Researcher: Which surface of the target does the binder cover?

Modeller: A patch of strands, loops and short helical segments on phenylalanyl-tRNA synthetase subunit beta from Microbacterium, where tryptophans and aliphatic side chains lie among charged ones. All structures and outcomes here are computed by comparing predicted interfaces, not measured.

Researcher: The binder is a nanobody, numbered sequentially along its chain.

The target sequence is: MHWRRWRSQARTRIAATGPLQSLTIAELRLSEQPLTIDPHPHRRVRAWVRFGETPARVEAIVARWTPDAVGIRFTIGGASHRCWVWLGAVETI

The starting binder is: EVQLVESGGGVVQPGGSLRLSCAASGFTFSTYPVYWYRQAAGIERELIASILISGRKFYVKSVKGRFTISRDNSENTMYLQMNSLRAEDTGLYYCATRKFDFREIPTDFHWGQGTLVTVSS

Modelled complex:
Amino acid sequence: MHWRRWRSQARTRIAATGPLQSLTIAELRLSEQPLTIDPHPHRRVRAWVRFGETPARVEAIVARWTPDAVGIRFTIGGASHRCWVWLGAVETI
Amino acid sequence: EVQLVESGGGVVQPGGSLRLSCAASGFTFSTYPVYWYRQAAGIERELIASILISGRKFYVKSVKGRFTISRDNSENTMYLQMNSLRAEDTGLYYCATRKFDFREIPTDFHWGQGTLVTVSS
């Protein structure tokens, strides 16, 4: 019971350390490779993200992807977040 | 069956270097992304470097400039050259891969057993 609260508090502190990082338009190269969009996002993953330079492991929903990258959505402490991460940062649940 | 076997771990002093190898078999190595992860005691595995399907290389900030990932498709082997090692680099190092079909959500990783790197004076 308290381990879930402790992990939630830790992620909340990490989320306050800086802006959520996301892959840039140049890194995504959407004009040069296919983009798949899930019209009803539902697939859950665990993903490494960064707030500033601080890594955090989050549970997220996959909304879209390319051969190299995954667009995810997740919530920390009631706040919604979206970002792109490299595919290697994502594991299925 | 997919197999990944890491080697090259050991004990090294701070500032030293190691080269890790990952021998792959059971799949078409050249068409799969390859990853290096590390795991310190009591912590979840952390992605540190990858070669993506596109061939692009990615490094987390803590290792960028010090580590170099590479692959040799003719030998079905990938490498991690680790320079300027620090105590915080100590951990179990895993190579990994996954099948990817851009029409489907990514599948689970295939993992090696890991090779231990200890950085201590």

Does the I105G variant enhance binding to the target?

Modeller: Yes, predicted binding improves greatly. In CDR3, the binder's Ile105 rests against target Arg43, Val62 and Trp65, whereas glycine only grazes Arg43 and Trp65. Among the gains elsewhere, the backbone of binder Glu104 now hydrogen-bonds to Arg43, so removing the side chain probably lets the loop settle better. This candidate becomes the running best.

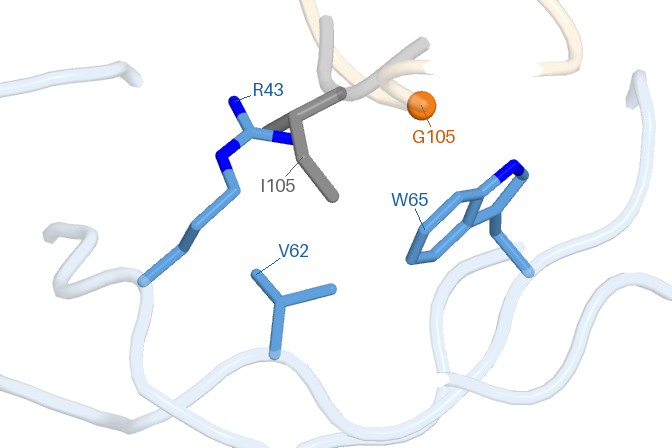
I105G is shown with the old side chain in gray, the new residue in orange, and target Arg43, Val62 and Trp65 in blue. Each close-up shows one of several predicted models, with close polar atoms joined by dashes; the description keeps to bonds found in a majority of the models.

Researcher: If F58I goes in, is the complex more or less stable?

Modeller: More stable, by prediction. Both side chains at this CDR2 position lie against target Trp86. The smaller, branched isoleucine may fit the indole ring better, though the contacts alone don't explain the gain. The running best now carries I105G+F58I.

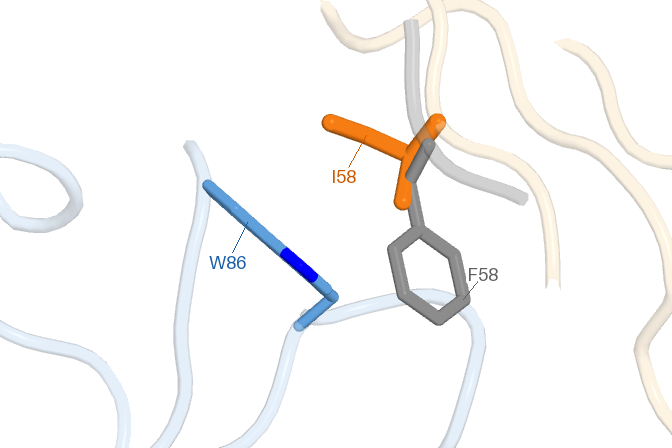
F58I is shown beside target Trp86.

Researcher: If we make F109W, do we lose affinity?

Modeller: Yes, predicted affinity falls sharply. Binder Phe109, in CDR3, covers target Gly88 and Glu91. Tryptophan keeps both and adds a hydrogen bond to the target's Val90 backbone, but binder Glu46, Leu47 and Phe102 lose their respective contacts with target Trp48, Ala89 and Pro34. The larger ring seems to displace other parts of the interface, and Phe109 stays.

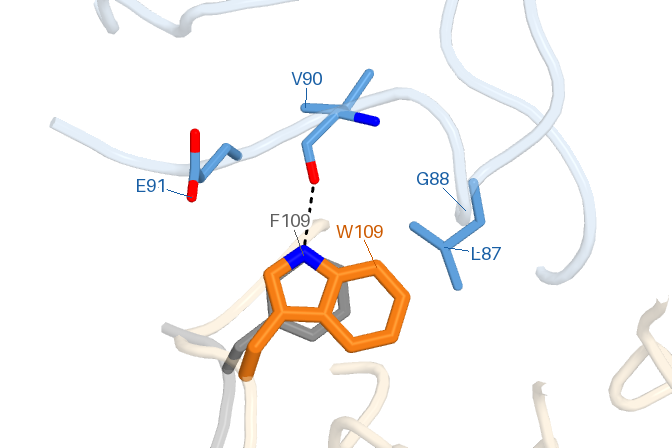
F109W is shown with target Leu87, Gly88, Val90 and Glu91.

Researcher: Does D108S enhance binding?

Modeller: No, modelled binding is essentially unaltered. Serine preserves the hydrogen bond from this CDR3 position to target Thr92, suggesting that the negative charge is dispensable. The running best keeps its aspartate.

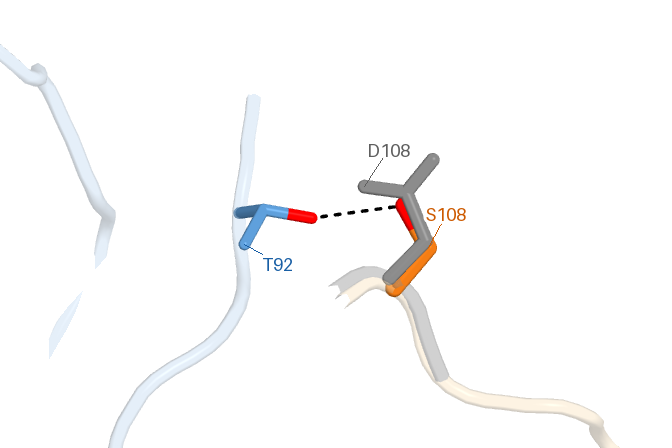
D108S is shown beside target Thr92.

Researcher: Would T107N make the complex more or less stable?

Modeller: Less stable in the prediction, so it is dropped. Threonine and asparagine at this CDR3 site both just brush target Thr92, and binder Glu44 even gains a salt bridge to target Arg7. The contacts don't account for the decline.

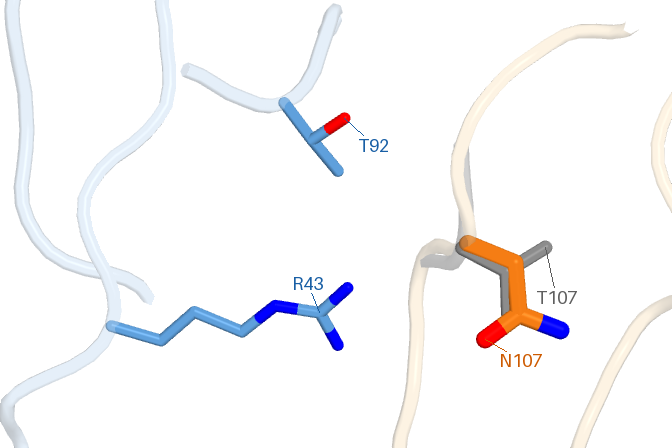
T107N is shown with target Arg43 and Thr92.

Researcher: Do we lose affinity with D108Y?

Modeller: No, predicted affinity is kept. Tyrosine trades the hydrogen bond to target Thr92 for packing against Thr92 and Ile93, plus a bond to the Ile93 backbone. The backbones of binder Pro106 and Thr107 also bond to Thr92. These additions bring no clear advantage, and the mutation is not carried forward.

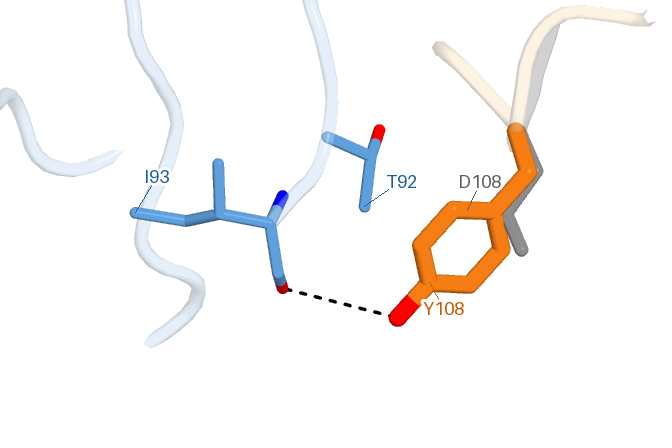
D108Y is shown with target Thr92 and Ile93.

Researcher: Does the R56E+F109L candidate bind better?

Modeller: No, it is predicted to bind less well. In CDR2, binder Arg56 forms a salt bridge with target Asp68, bonds to the target's Glu27 backbone and leans on its Trp86, despite the like charge of target Arg29 nearby. Glutamate holds none of these contacts, perhaps because Asp68 repels it. Binder Leu109 still reaches target Glu91 but no longer Gly88. Either mutation could be responsible, and neither is kept.

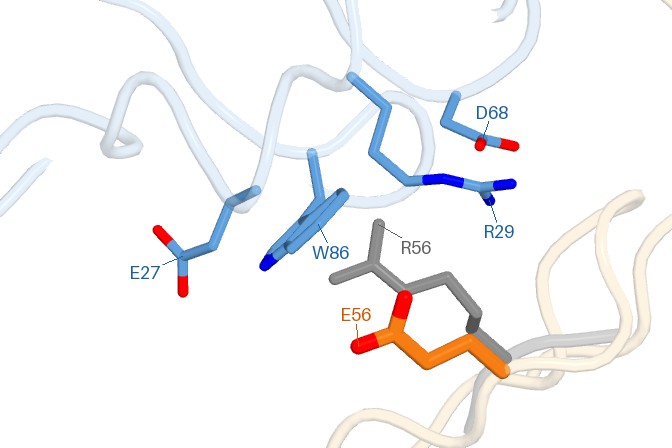
R56E is shown with target Glu27, Arg29, Asp68 and Trp86.

Researcher: With F102W in the binder, is the complex more or less stable?

Modeller: About equally stable, as computed. Binder Phe102, in CDR3, touches target Pro34 and Pro67, while its backbone bonds to target Thr36 and Trp65. Tryptophan retains only the Trp65 bond, which suggests that the other contacts contribute little. The running best is unchanged.

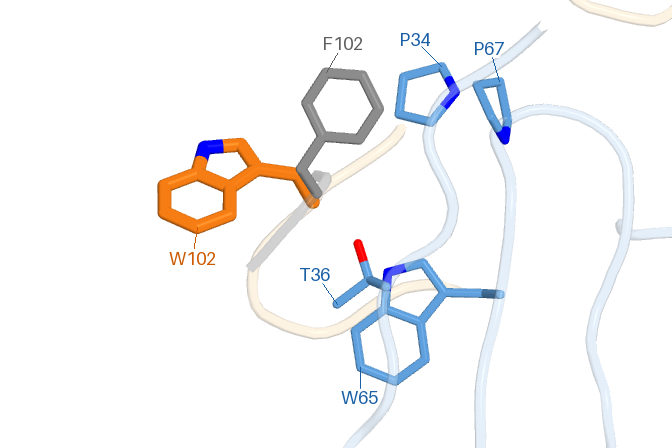
F102W is shown with target Pro34, Thr36, Trp65 and Pro67.

Researcher: If we make F100G+P106D, does affinity drop?

Modeller: Yes, predicted affinity drops steeply. Within CDR3, Phe100 lies across target Trp65, Thr66 and Pro67, and Pro106 nestles among target Val62, Val70 and Val90. This candidate cannot be placed reliably on the target, so its contacts are unknown. Removing an aromatic ring and putting a charge among valines could each be costly. Both are rejected.

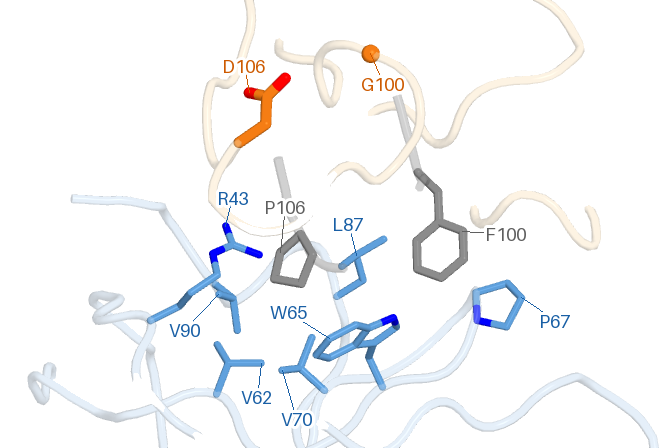
F100G+P106D is laid onto the earlier design's pose, with target Arg43, Val62, Trp65, Pro67, Val70, Leu87 and Val90.

Researcher: Does G105T enhance binding?

Modeller: No, it greatly reduces modelled binding. Threonine presses against target Arg43 and hydrogen-bonds to it, where glycine makes only slight contact. Yet binder Glu46, Leu47 and Arg56 lose their packing against target Trp48, Ala89 and Trp86, respectively. As with isoleucine, a side chain here appears to hinder the overall fit, so Gly105 stays.

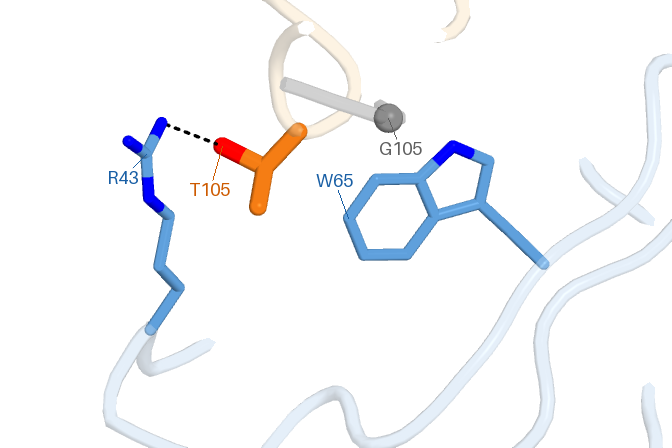
G105T is shown with target Arg43 and Trp65.

Researcher: Would F102Y+D108F leave the complex more or less stable?

Modeller: Predicted stability is about the same. Binder Tyr102 reproduces the phenylalanine's packing and backbone bonds, while Phe108 replaces a hydrogen bond with packing against target Thr92 and Ile93. Both positions again look tolerant, and the running best stands.

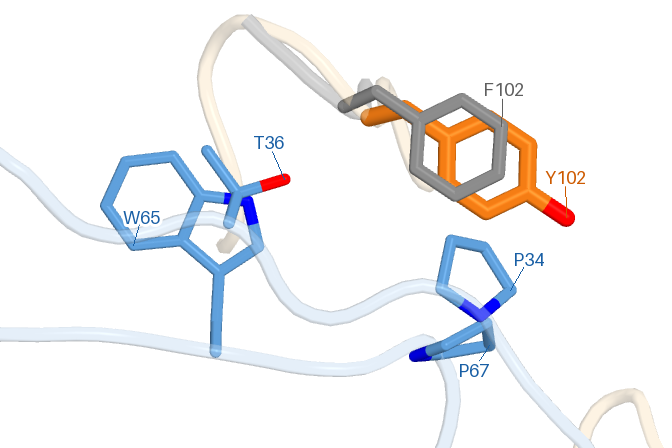
F102Y is shown with target Pro34, Thr36, Trp65 and Pro67.

Researcher: Does T107K cost us affinity?

Modeller: Yes, computed affinity falls, so threonine stays. Lysine, too, only skims target Thr92, leaving no explanation in the contacts. Since asparagine also fares worse, threonine's branched side chain may help shape CDR3.

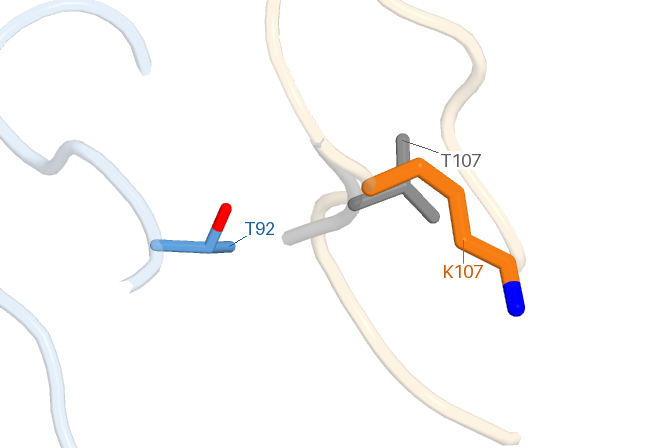
T107K is shown beside target Thr92.

Researcher: Does R98P+E104D strengthen binding?

Modeller: No, predicted binding is far weaker. In CDR3, Arg98 hydrogen-bonds to the backbones of target Leu87 and Val90, and the Glu104 backbone bonds to target Arg43. No dependable arrangement emerges for the mutated complex. Proline cannot supply arginine's bonds and may distort the loop, but its effect cannot be separated from that of the shorter aspartate. Neither goes forward.

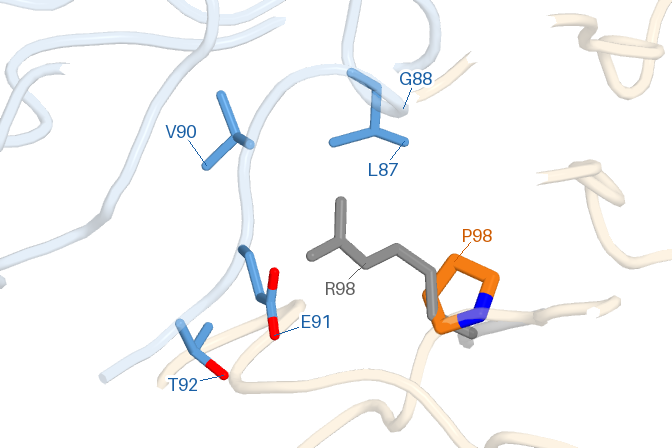
R98P is laid onto the earlier design's pose, with target Leu87, Gly88, Val90, Glu91 and Thr92.

Researcher: If P33L+I53Y goes in, is the complex more or less stable?

Modeller: More stable, according to the prediction. In CDR1, Pro33 has no lasting target contact, and leucine just reaches target Leu87. In CDR2, Ile53 only grazes target Pro67 and Asp68, whereas tyrosine sits against Pro67 and bonds through its backbone to Asp68. Some packing by binder Arg56 and Phe100 is lost. Aromatic rings pair well with proline, which may help, but neither mutation is assessed alone. Both join the running best.

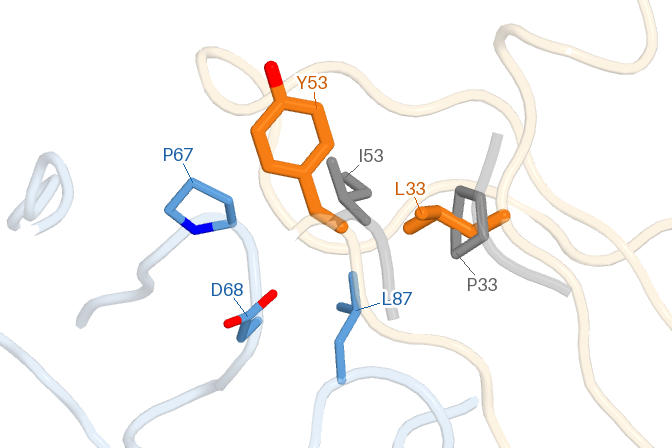
P33L+I53Y is shown with target Pro67, Asp68 and Leu87.

Researcher: If we make S54Y, do we lose affinity?

Modeller: No, affinity is expected to hold. Binder Ser54, in CDR2, bonds to target Asp68 through both backbone and side chain. Tyrosine gives these up to lie against target Pro67, while binder Phe100 regains target Trp65 and Thr66. Gains and losses apparently cancel, and serine stays.

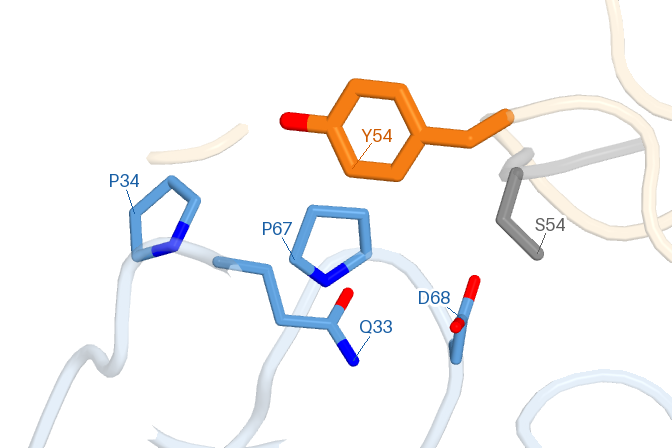
S54Y is shown with target Gln33, Pro34, Pro67 and Asp68.

Researcher: Does L52N+G105F enhance binding?

Modeller: No, predicted binding is much reduced. In CDR2, Leu52 rests on target Asp68 and Trp86, while asparagine only hydrogen-bonds to Asp68. Binder Phe105 reaches well beyond glycine's light contacts, to target Val62, Val70, Leu87 and Val90 among others, but binder Tyr53 and Ser54 lose their bonds to Asp68. Crowding at position 105 would fit the other variants there, though L52N may share the blame. Both are discarded.

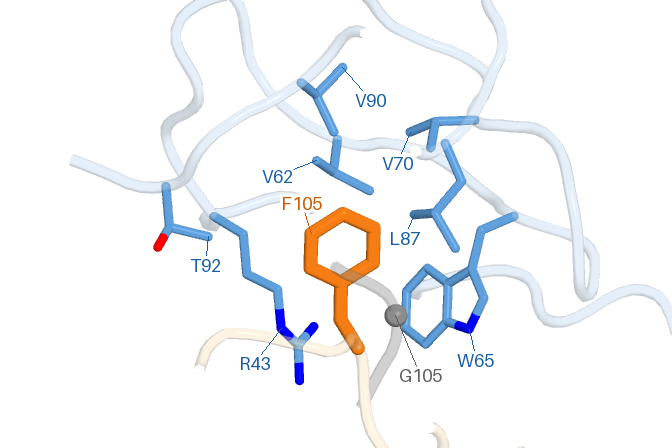
G105F is shown with target Arg43, Val62, Trp65, Val70, Leu87, Val90 and Thr92.

Researcher: Which candidate ranks highest overall?

Modeller: The one carrying P33L+I53Y+F58I+I105G. It is predicted to bind far better than the start, with a confidently modelled interface.

Its sequence is: EVQLVESGGGVVQPGGSLRLSCAASGFTFSTYLVYWYRQAAGIERELIASILYSGRKIYVKSVKGRFTISRDNSENTMYLQMNSLRAEDTGLYYCATRKFDFREGPTDFHWGQGTLVTVSS

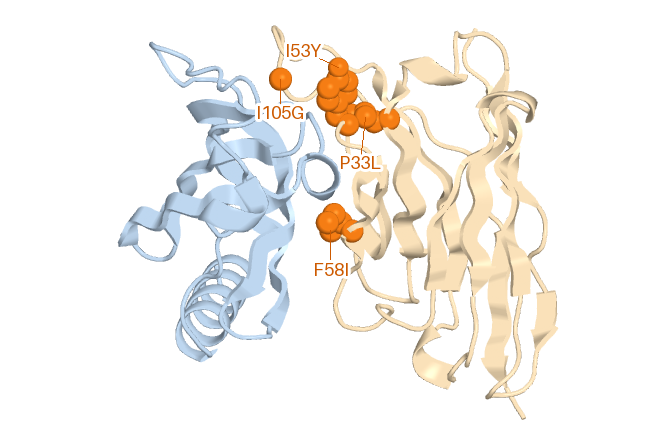
The whole complex is shown with the target in pale blue, the binder in pale orange and P33L+I53Y+F58I+I105G as orange spheres.

Researcher: What does this target want from a binder?

Modeller: The predictions favor a CDR3 that fits without crowding: glycine at 105 beside target Arg43 and Trp65, threonine at 107, and phenylalanine at 109 over target Gly88 and Glu91. They also favor keeping binder Arg98 for its bonds to the target backbone, Phe100 against target Pro67 and Pro106 among the target's valines, though that evidence comes from paired mutations.

In CDR2, they favor isoleucine at 58 against target Trp86. Paired mutations also point to hydrophobic Leu52, aromatic Tyr53 together with CDR1 Leu33, and arginine over glutamate at 56. Binder position 102 accepts other aromatics, 108 takes polar or aromatic side chains, and 54 takes serine or tyrosine.

The predictions argue against a side chain at 105, a larger ring at 109, and asparagine or lysine at 107. A new local contact is worth little when it unsettles the rest of the interface.